# Mutating a minibinder against an N-acetyltransferase domain

The target is an N-acetyltransferase domain-containing protein, possibly just one domain of a longer chain. Its binding site is assembled from helices, strands and loops, and mixes greasy side chains with charged and polar ones.

Target sequence: MTVAVRRSWAKDLDAATLYELLKLRVEVFVVEQACPYPELDGRDLLAETRHFWLEQPDGTVIATLRLMEEHAGGEKAFRIGRVCTQRAARGQGHTTRLMQAALADVGDHACRINAQTYLVDMYANHGFVVDGAEFLEDGIPHVPMMRPAAPILAEKP

The binder is a 74-residue minibinder with three helices.

Starting sequence: MRELARRAIELYEDNGLLVRNPDGTYKFIKIEQIPALPRYLIEELGIDPNRIFTGEELIDALARWFQWMPDNFF

Predicted structure:
């Protein structure tokens, strides 16, 4: 059965769909990962937040990610986070589909992620490079990664 | 994965979560701040996370944990 890639601005997302995205995230990040923290961080409904997900023909959400905008010095950039796949659906390329969809929205802008270190090669296949020192988050090693903005075709004298 | 495990040992030490004993063995401290690792050690490997580890035992355990994690979340 073919899964469908879905995309929505936070403000356009209906409550039932939002509930299912957050339910999947909590199941993976809080329950499976054994990490009791406030997973709902107040950023899911910001005006500039986008949610991407995969759903089966029956509407079951099997994977999701969150794309946020960041502005520093008036320059727009993006942050990807909350990348997860339902346990039974893992190992089938679903994260790649979601990443490709999100990066199409990112376009030529820079994009950042705090990657679990064992996933660095996966994010590197999407153009991310390590962009800082490793750190612990919830006892799991992470590293900042950045996908650089596309080069501006600068006029050379 | 073993190189990732070696770096993680240093990171845990630097964050005060792992103590290196004078004989070169290791012990986790503040294990509650490493939420997923104790579960993995107990449930998948049958290892007490509060025991003393040799360096090789700890590298092997962490390398197995990192290899297992991608299958679990991806």
């Amino acid at each position: 059965m073919t899964v469908a890639v879905r995309r929505s601005w936070a403000k356009d997302l209906d409550a039932a769909t939002l509930y299912e995205l957050l339910k999947l995230r909590v199941e993976v990040f809080v329950v499976e990962q054994a990490c009791p923290y406030p997973e709902l961080d107040g950023r899911d409904l910001l005006a500039e937040t986008r949610h991407f997900w995969l759903e089966q023909p029956d509407g079951t959400v099997i994977a999701t990610l969150r794309l946020m905008e960041e502005h520093a010095g008036g320059e727009k950039a993006f942050r990807i986070g909350r990348v997860c796949t339902q346990r039974a659906a893992r190992g089938q390329g679903h994260t790649t589909r979601l990443m490709q969809a999100a990066l199409a929205d990112v376009g030529d802008h820079a994009c950042r992620i705090n990657a679990q270190t064992y996933l660095v090669d996966m994010y590197a296949n999407h153009g991310f490079v390590v962009d800082g020192a490793e750190f612990l988050e919830d006892g799991i090693p992470h590293v900042p990664m950045m996908r650089p903005a596309a080069p501006i075709l600068a006029e050379k004298p | 994965m073993r190189e990732l495990a070696r770096r993680a040992i240093e990171l845990y030490e630097d964050n005060g979560l792992l103590v290196r004993n004078p004989d070169g063995t290791y012990k986790f401290i503040k294990i509650e701040q490493i939420p997923a690792l104790p579960r993995y050690l107990i449930e998948e490997l049958g290892i007490d996370p509060n025991r003393i580890f040799t360096g090789e035992e700890l590298i092997d355990a962490l390398a197995r944990w990192f290899q297992w994690m991608p299958d679990n979340f991806f």

None of these binders has been made or tested, so every structure and outcome is computed rather than measured. Each step mutates the best design so far, the parent sequence, and is compared against it.

1. The binder's Gln33 only grazes the target's Asp138 and Gly139, and its Tyr40 has no steady target contact. What is the expected affinity change for glutamine 33 to lysine plus tyrosine 40 to phenylalanine? Prediction: an increase, and this becomes the parent sequence. Neither new side chain adds a contact, but the binder's Tyr12 now packs on the target's Pro141, and its Pro35 on the target's Gln33 and Ile140. Lysine may suit the acidic Asp138 nearby, though neither mutation can be credited alone.

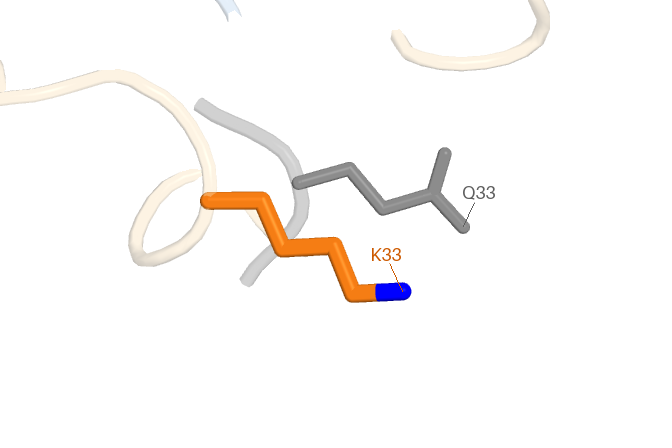
Glutamine 33 to lysine, with no target residue near enough to draw; close-ups show old side chains in gray, new ones in orange and target residues in blue. Throughout, dashed lines are the polar contacts of just the one model drawn; the description keeps to bonds found in a majority of the models.

2. Met69, in the binder's third helix, rests on the target's Tyr118. Does methionine 69 to valine make this a better binder? Prediction: no, a far worse one. Valine still touches Tyr118, but the binder's Phe66 leaves the target's Pro141, and its Asn72 loses a hydrogen bond to the target's Arg87. Short, branched valine tends to sit poorly in helices and probably cannot fill the space as methionine does.

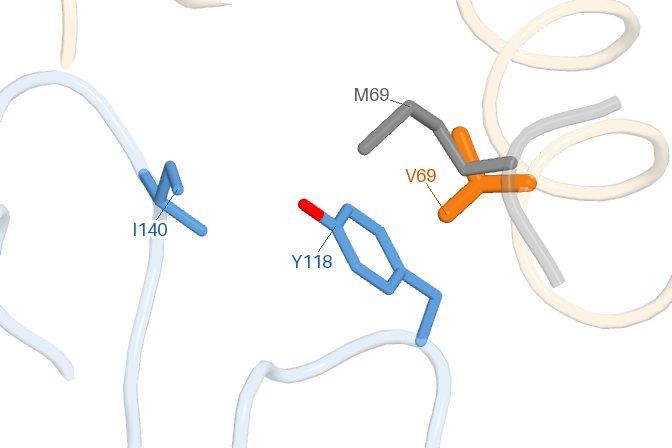
Methionine 69 to valine, with the target's Tyr118 and Ile140.

3. Arg39, in the binder's second helix, just brushes the target's Glu32. Does the arginine 39 to lysine variant hold onto the target as well as before? Prediction: yes, about as well, so the parent sequence stays. Lysine lands near the target's Arg87, a like charge, at no apparent cost. Swapping one long, positive side chain for another seems to be tolerated.

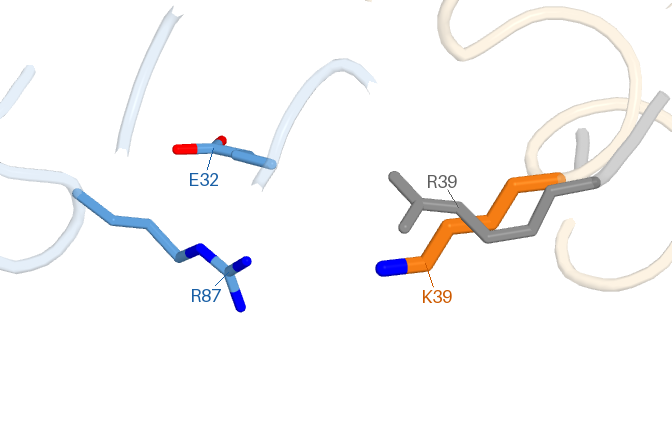
Arginine 39 to lysine, with the target's Glu32 and Arg87.

4. The binder's Pro70, in the third helix, lies against the target's Tyr118 and Leu119. Is proline 70 to tyrosine worth it? Prediction: probably, yes. A large gain in binding is expected, and the mutation is carried forward. Tyrosine touches the same residues, while the binder's Ala36 gains a backbone hydrogen bond to the target's Ala34. An aromatic ring plausibly covers the greasy patch better, and removing proline may also ease the helix.

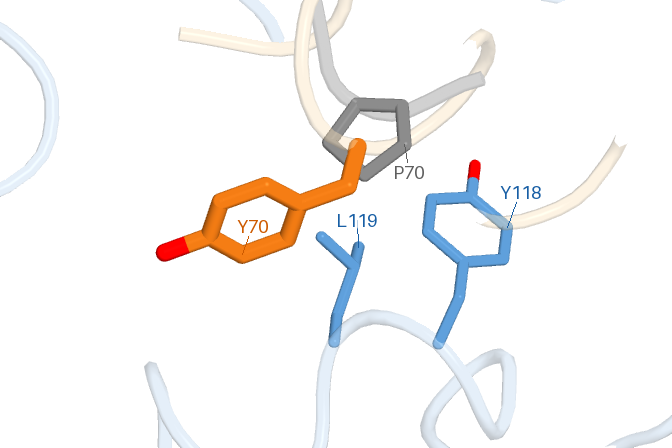
Proline 70 to tyrosine, with the target's Tyr118 and Leu119.

5. Pro35, in the loop before the binder's second helix, nestles against the target's Ala34, Cys35 and Pro36. Does proline 35 to phenylalanine strengthen binding? Prediction: no, binding gets weaker, and proline stays. Of those partners, phenylalanine keeps only Cys35, and the backbone hydrogen bond from the binder's Ala36 disappears. Proline's compact, rigid ring probably shapes this loop in a way that extra bulk cannot.

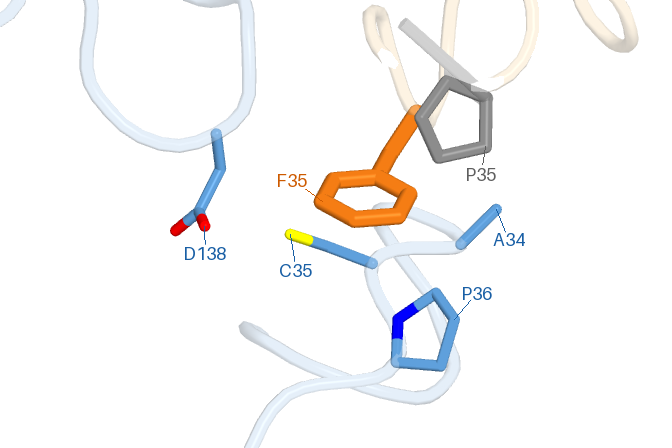
Proline 35 to phenylalanine, with the target's Ala34, Cys35, Pro36 and Asp138.

6. Glu13, in the binder's first helix, makes no lasting contact with the target. How is affinity expected to change with glutamate 13 to glutamine? Prediction: hardly at all, and the mutation is dropped. Glutamine finds no partner either, so the charge here seems to matter little.

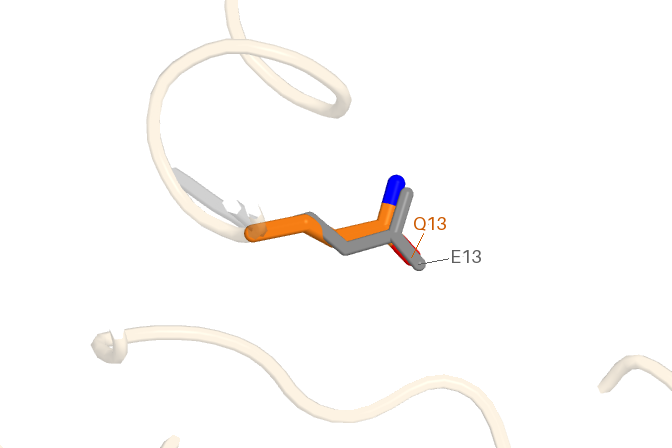
Glutamate 13 to glutamine, with no target residue close enough to show.

7. The binder's Glu10 sits off the interface in the first helix, while its Ala36, in the second, has that backbone bond to the target's Ala34. Do glutamate 10 to leucine and alanine 36 to serine make a better binder? Prediction: no, it is about the same, and neither is kept. Leucine has no steady partner, and serine loses the bond and only skims the target's Gln33. The binder's Pro35 shifts from the target's Pro36 to Gly139 and Ile140, which may compensate.

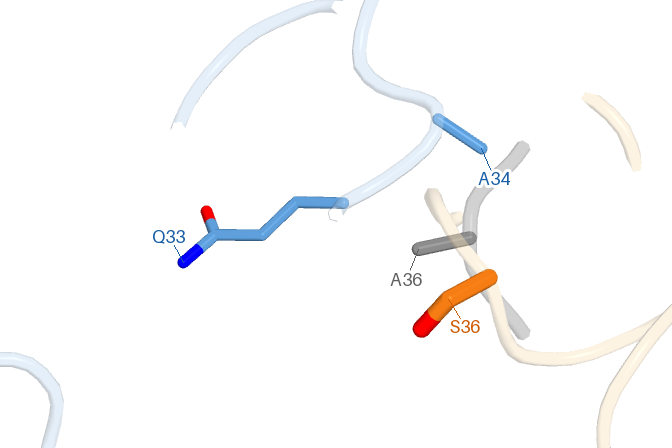
Alanine 36 to serine, with the target's Gln33 and Ala34.

8. Gly55, in the binder's third helix, has no steady target contact, and its Ala36 bonds to the target's Ala34. With alanine 36 to serine and glycine 55 to alanine, does the binder hold on as well as before? Prediction: yes, just as well, leaving the parent sequence in place. Serine again gives up the bond, grazing the target's Gln33 and Ala34, and Ala55 stays off the interface. Alanine generally suits helices better than glycine, but no benefit shows in this pairing.

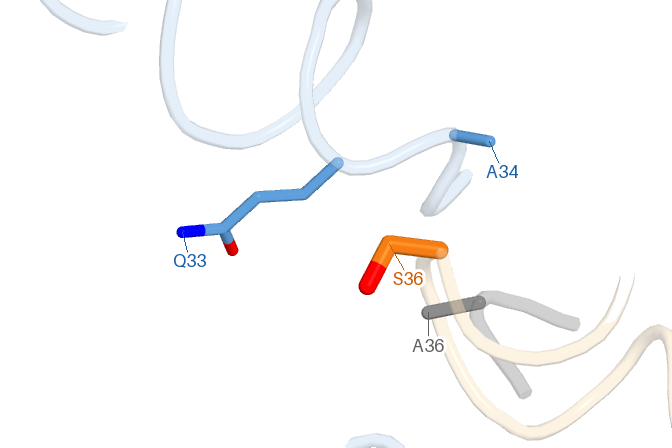
Alanine 36 to serine, shown beside the target's Gln33 and Ala34.

9. The binder's Glu10 has no regular partner on the target. Is glutamate 10 to leucine worth making alone? Prediction: not for binding, as no change is expected, and it is set aside. Leucine stays clear of the target, yet the binder's Pro35 shifts again and its Ala36 loses the backbone bond. Since this happens without serine, that stretch may simply have several comparable ways to sit.

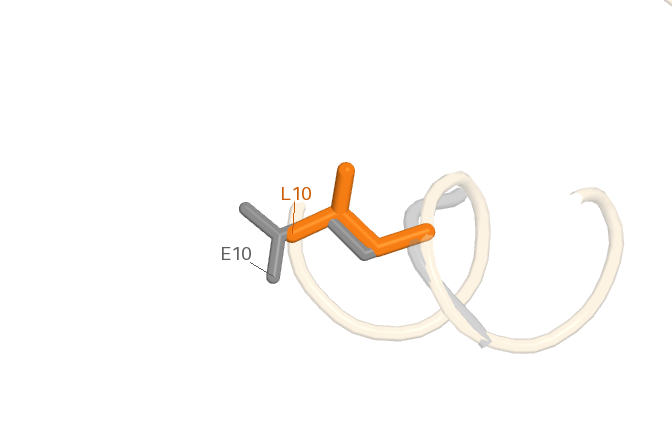
Glutamate 10 to leucine, with no target residue in drawing range.

10. Trp68 and Asp71 lie in the binder's third helix, neither steadily touching the target. Do tryptophan 68 to tyrosine and aspartate 71 to glutamate strengthen binding? Prediction: no, binding stays about the same, and both are dropped. The replacements remain off the interface, although the binder's Phe73 picks up the target's Met122. Conservative swaps at such positions probably leave the target facing much the same surface.

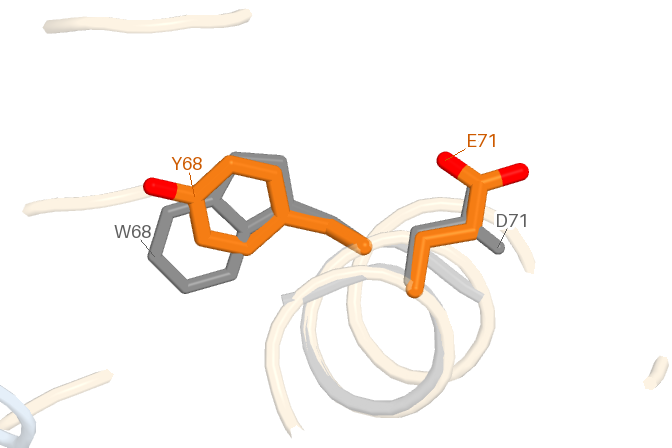
Tryptophan 68 to tyrosine and aspartate 71 to glutamate, with no target residue near enough to draw.

11. In the binder's second helix, Ala36 bonds to the target's Ala34, and Glu44 has no steady contact. Its Arg39 now packs on that same Ala34 and hydrogen bonds to the backbone of the target's Val31. What affinity change is expected from alanine 36 to serine, arginine 39 to lysine and glutamate 44 to glutamine? Prediction: none to speak of, so the parent sequence stands. Serine barely reaches the target, and the lysine and glutamine make no lasting contact. The lost hydrogen bonds appear dispensable.

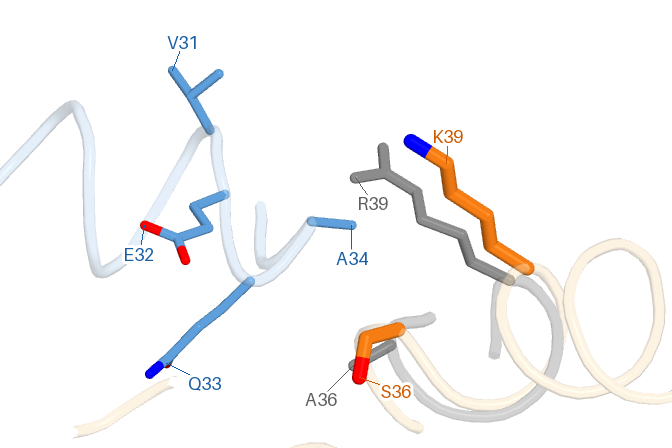
Arginine 39 to lysine and alanine 36 to serine, with the target's Val31, Glu32, Gln33 and Ala34.

12. The binder's Met1, Met69 and Tyr70 all press on the target's Tyr118, with Tyr70 also reaching Leu119. Do methionine 1 to valine, methionine 69 to tyrosine and tyrosine 70 to phenylalanine improve the binder? Prediction: no, they make it far worse. Val1 loses contact, and Phe70 keeps only Tyr118. Tyr69 leaves Tyr118 to hydrogen bond with the target's Gln33 and Gln116 and pack on Ile140. The blame cannot be divided, but new polar contacts seem a poor trade for the packing around Tyr118.

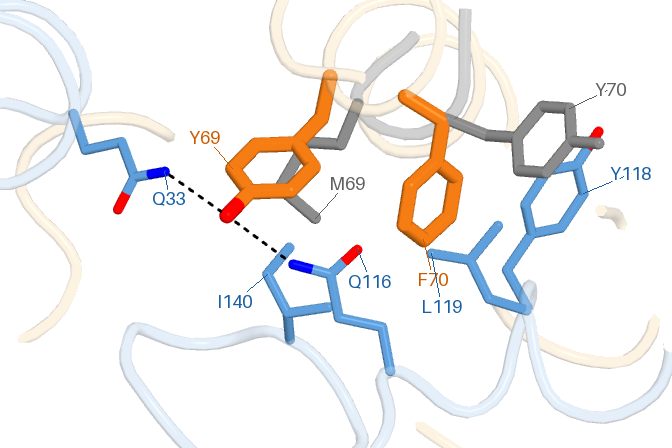
Methionine 69 to tyrosine and tyrosine 70 to phenylalanine, with the target's Gln33, Gln116, Tyr118, Leu119 and Ile140.

13. The binder's Arg39 touches the target's Ala34 and bonds to the Val31 backbone. Does the arginine 39 to glutamate variant keep its grip? Prediction: no, it holds on less well and is discarded. Glutamate makes no steady contact. Lysine lost the same contacts in step 11 without a net penalty, so charge is the likelier cause, perhaps through repulsion from the target's Glu32.

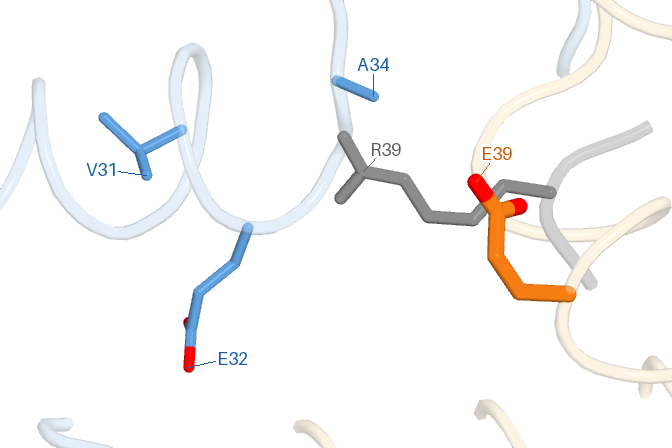
Arginine 39 to glutamate, with the target's Val31, Glu32 and Ala34.

14. The binder's Arg39 meets the target's Val31 and Ala34, its Gly55 is off the interface, and its Tyr70 covers the target's Tyr118 and Leu119. Are arginine 39 to lysine, glycine 55 to alanine and tyrosine 70 to histidine worth it? Prediction: probably, yes. Binding is expected to rise, and all three join the parent sequence. Lys39 packs on Ala34, His70 packs on Tyr118, and Ala55 remains out of contact. The binder's Lys33 gains a backbone hydrogen bond to the target's Gly139, and its Trp65 meets the target's Ile140. Earlier variants with Lys39 or Ala55 were neutral, which hints at histidine's smaller ring without isolating it.

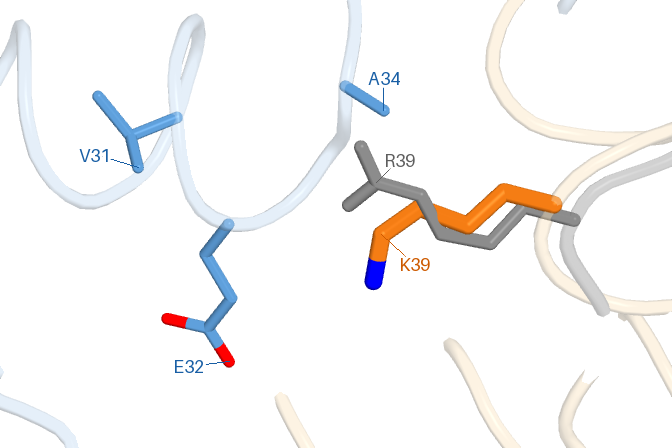
Arginine 39 to lysine, with the target's Val31, Glu32 and Ala34.

15. The binder's Lys39 rests on the target's Ala34, and its His70 on the target's Tyr118. Do lysine 39 to arginine and histidine 70 to lysine strengthen binding? Prediction: no, they weaken it, and neither is kept. Arginine bonds to the backbone of the target's Glu32, and Lys70 touches Tyr118 and Leu119, but the binder's Lys33 loses its bond to Gly139. Arginine and lysine looked interchangeable at position 39, so losing the ring at 70 is the likelier cause.

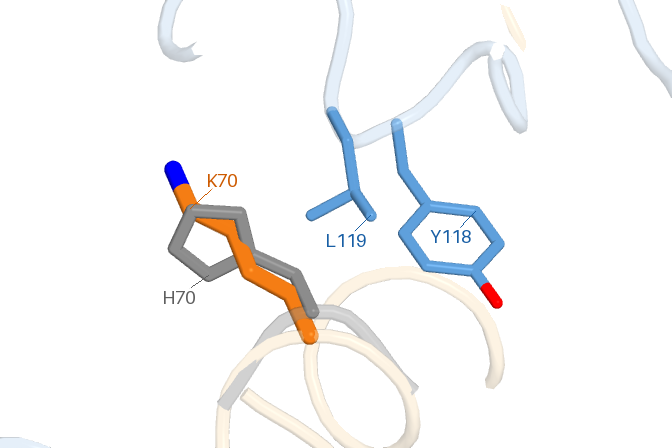
Histidine 70 to lysine, with the target's Tyr118 and Leu119.

16. Phe73, late in the binder's third helix, packs on the target's Val83, Leu119 and Met122, and its Lys39 on the target's Ala34. What should happen to affinity with lysine 39 to methionine and phenylalanine 73 to leucine? Prediction: a decrease, so the parent sequence stays. Methionine has no steady contact. Leucine keeps Leu119, touches the target's Gln33 and makes a backbone hydrogen bond to its Arg90, but leaves Val83 and Met122. Either the lost charge or the smaller hydrophobic side chain could be responsible.

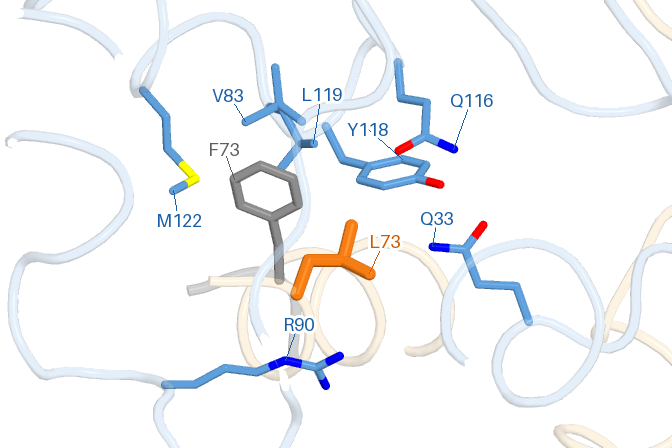
Phenylalanine 73 to leucine, with target residues including Gln33, Val83, Arg90, Leu119 and Met122.

17. The binder's Met69 and His70 lean on the target's Tyr118, while its terminal Phe74 packs on the target's Leu119 and Met122 and bonds backbone to backbone with Gly91. Do methionine 69 to leucine, histidine 70 to leucine and phenylalanine 74 to leucine make a better binder? Prediction: no, a worse one. Leu69 keeps Tyr118, and Leu74 retains the old contacts and adds the target's Thr95. Leu70, however, barely reaches Tyr118 and Leu119, and the binder's Met1 slips off Tyr118. Looser packing there may explain the drop, though no mutation is isolated.

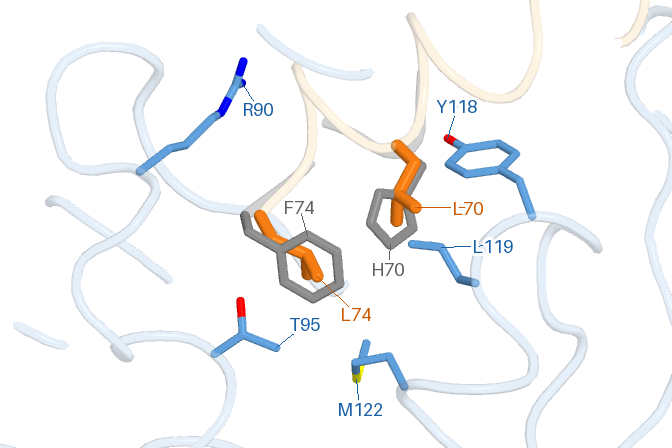
Phenylalanine 74 to leucine and histidine 70 to leucine, with the target's Arg90, Thr95, Tyr118, Leu119 and Met122.

The best design comes from step 14, carrying Lys33, Lys39, Phe40, Ala55 and His70. It is predicted to bind far better than the starting sequence, with a confidently modelled interface.

Final sequence: MRELARRAIELYEDNGLLVRNPDGTYKFIKIEKIPALPKFLIEELGIDPNRIFTAEELIDALARWFQWMHDNFF

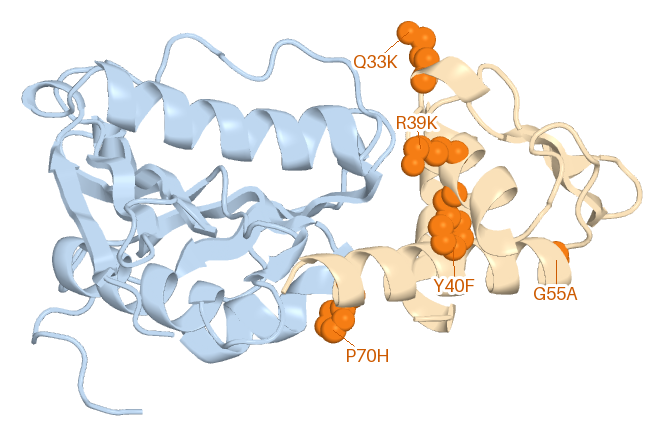
The whole final complex, with the target in pale blue, the binder in pale orange and side chains that differ from the start as orange spheres.

So what does this target want? The predictions favor close packing around its Tyr118, supplied by the binder's Met1, Leu4, Phe66, Met69 and His70. Position 69 does best with flexible methionine, and position 70 with histidine or tyrosine, though the phenylalanine there came in a poor combination. The binder's Phe73 and Phe74 cover the neighboring Leu119 and Met122, and designs with leucine at either fare worse, albeit alongside other mutations.

Along the target's stretch from Glu134 to Pro141, the model relies on the binder's Arg7 for a salt bridge and on Leu11, Tyr12, Asn15 and Trp65 for packing, although none of these is varied here. Near the target's Glu32 to Pro36, the predictions favor proline at binder position 35 and a positive side chain at 39. Lys33 and Phe40 are favored as a pair.

The predictions argue against valine at binder position 69, a bulky ring at 35, a negative charge at 39, and giving up packing on Tyr118 for new hydrogen bonds elsewhere.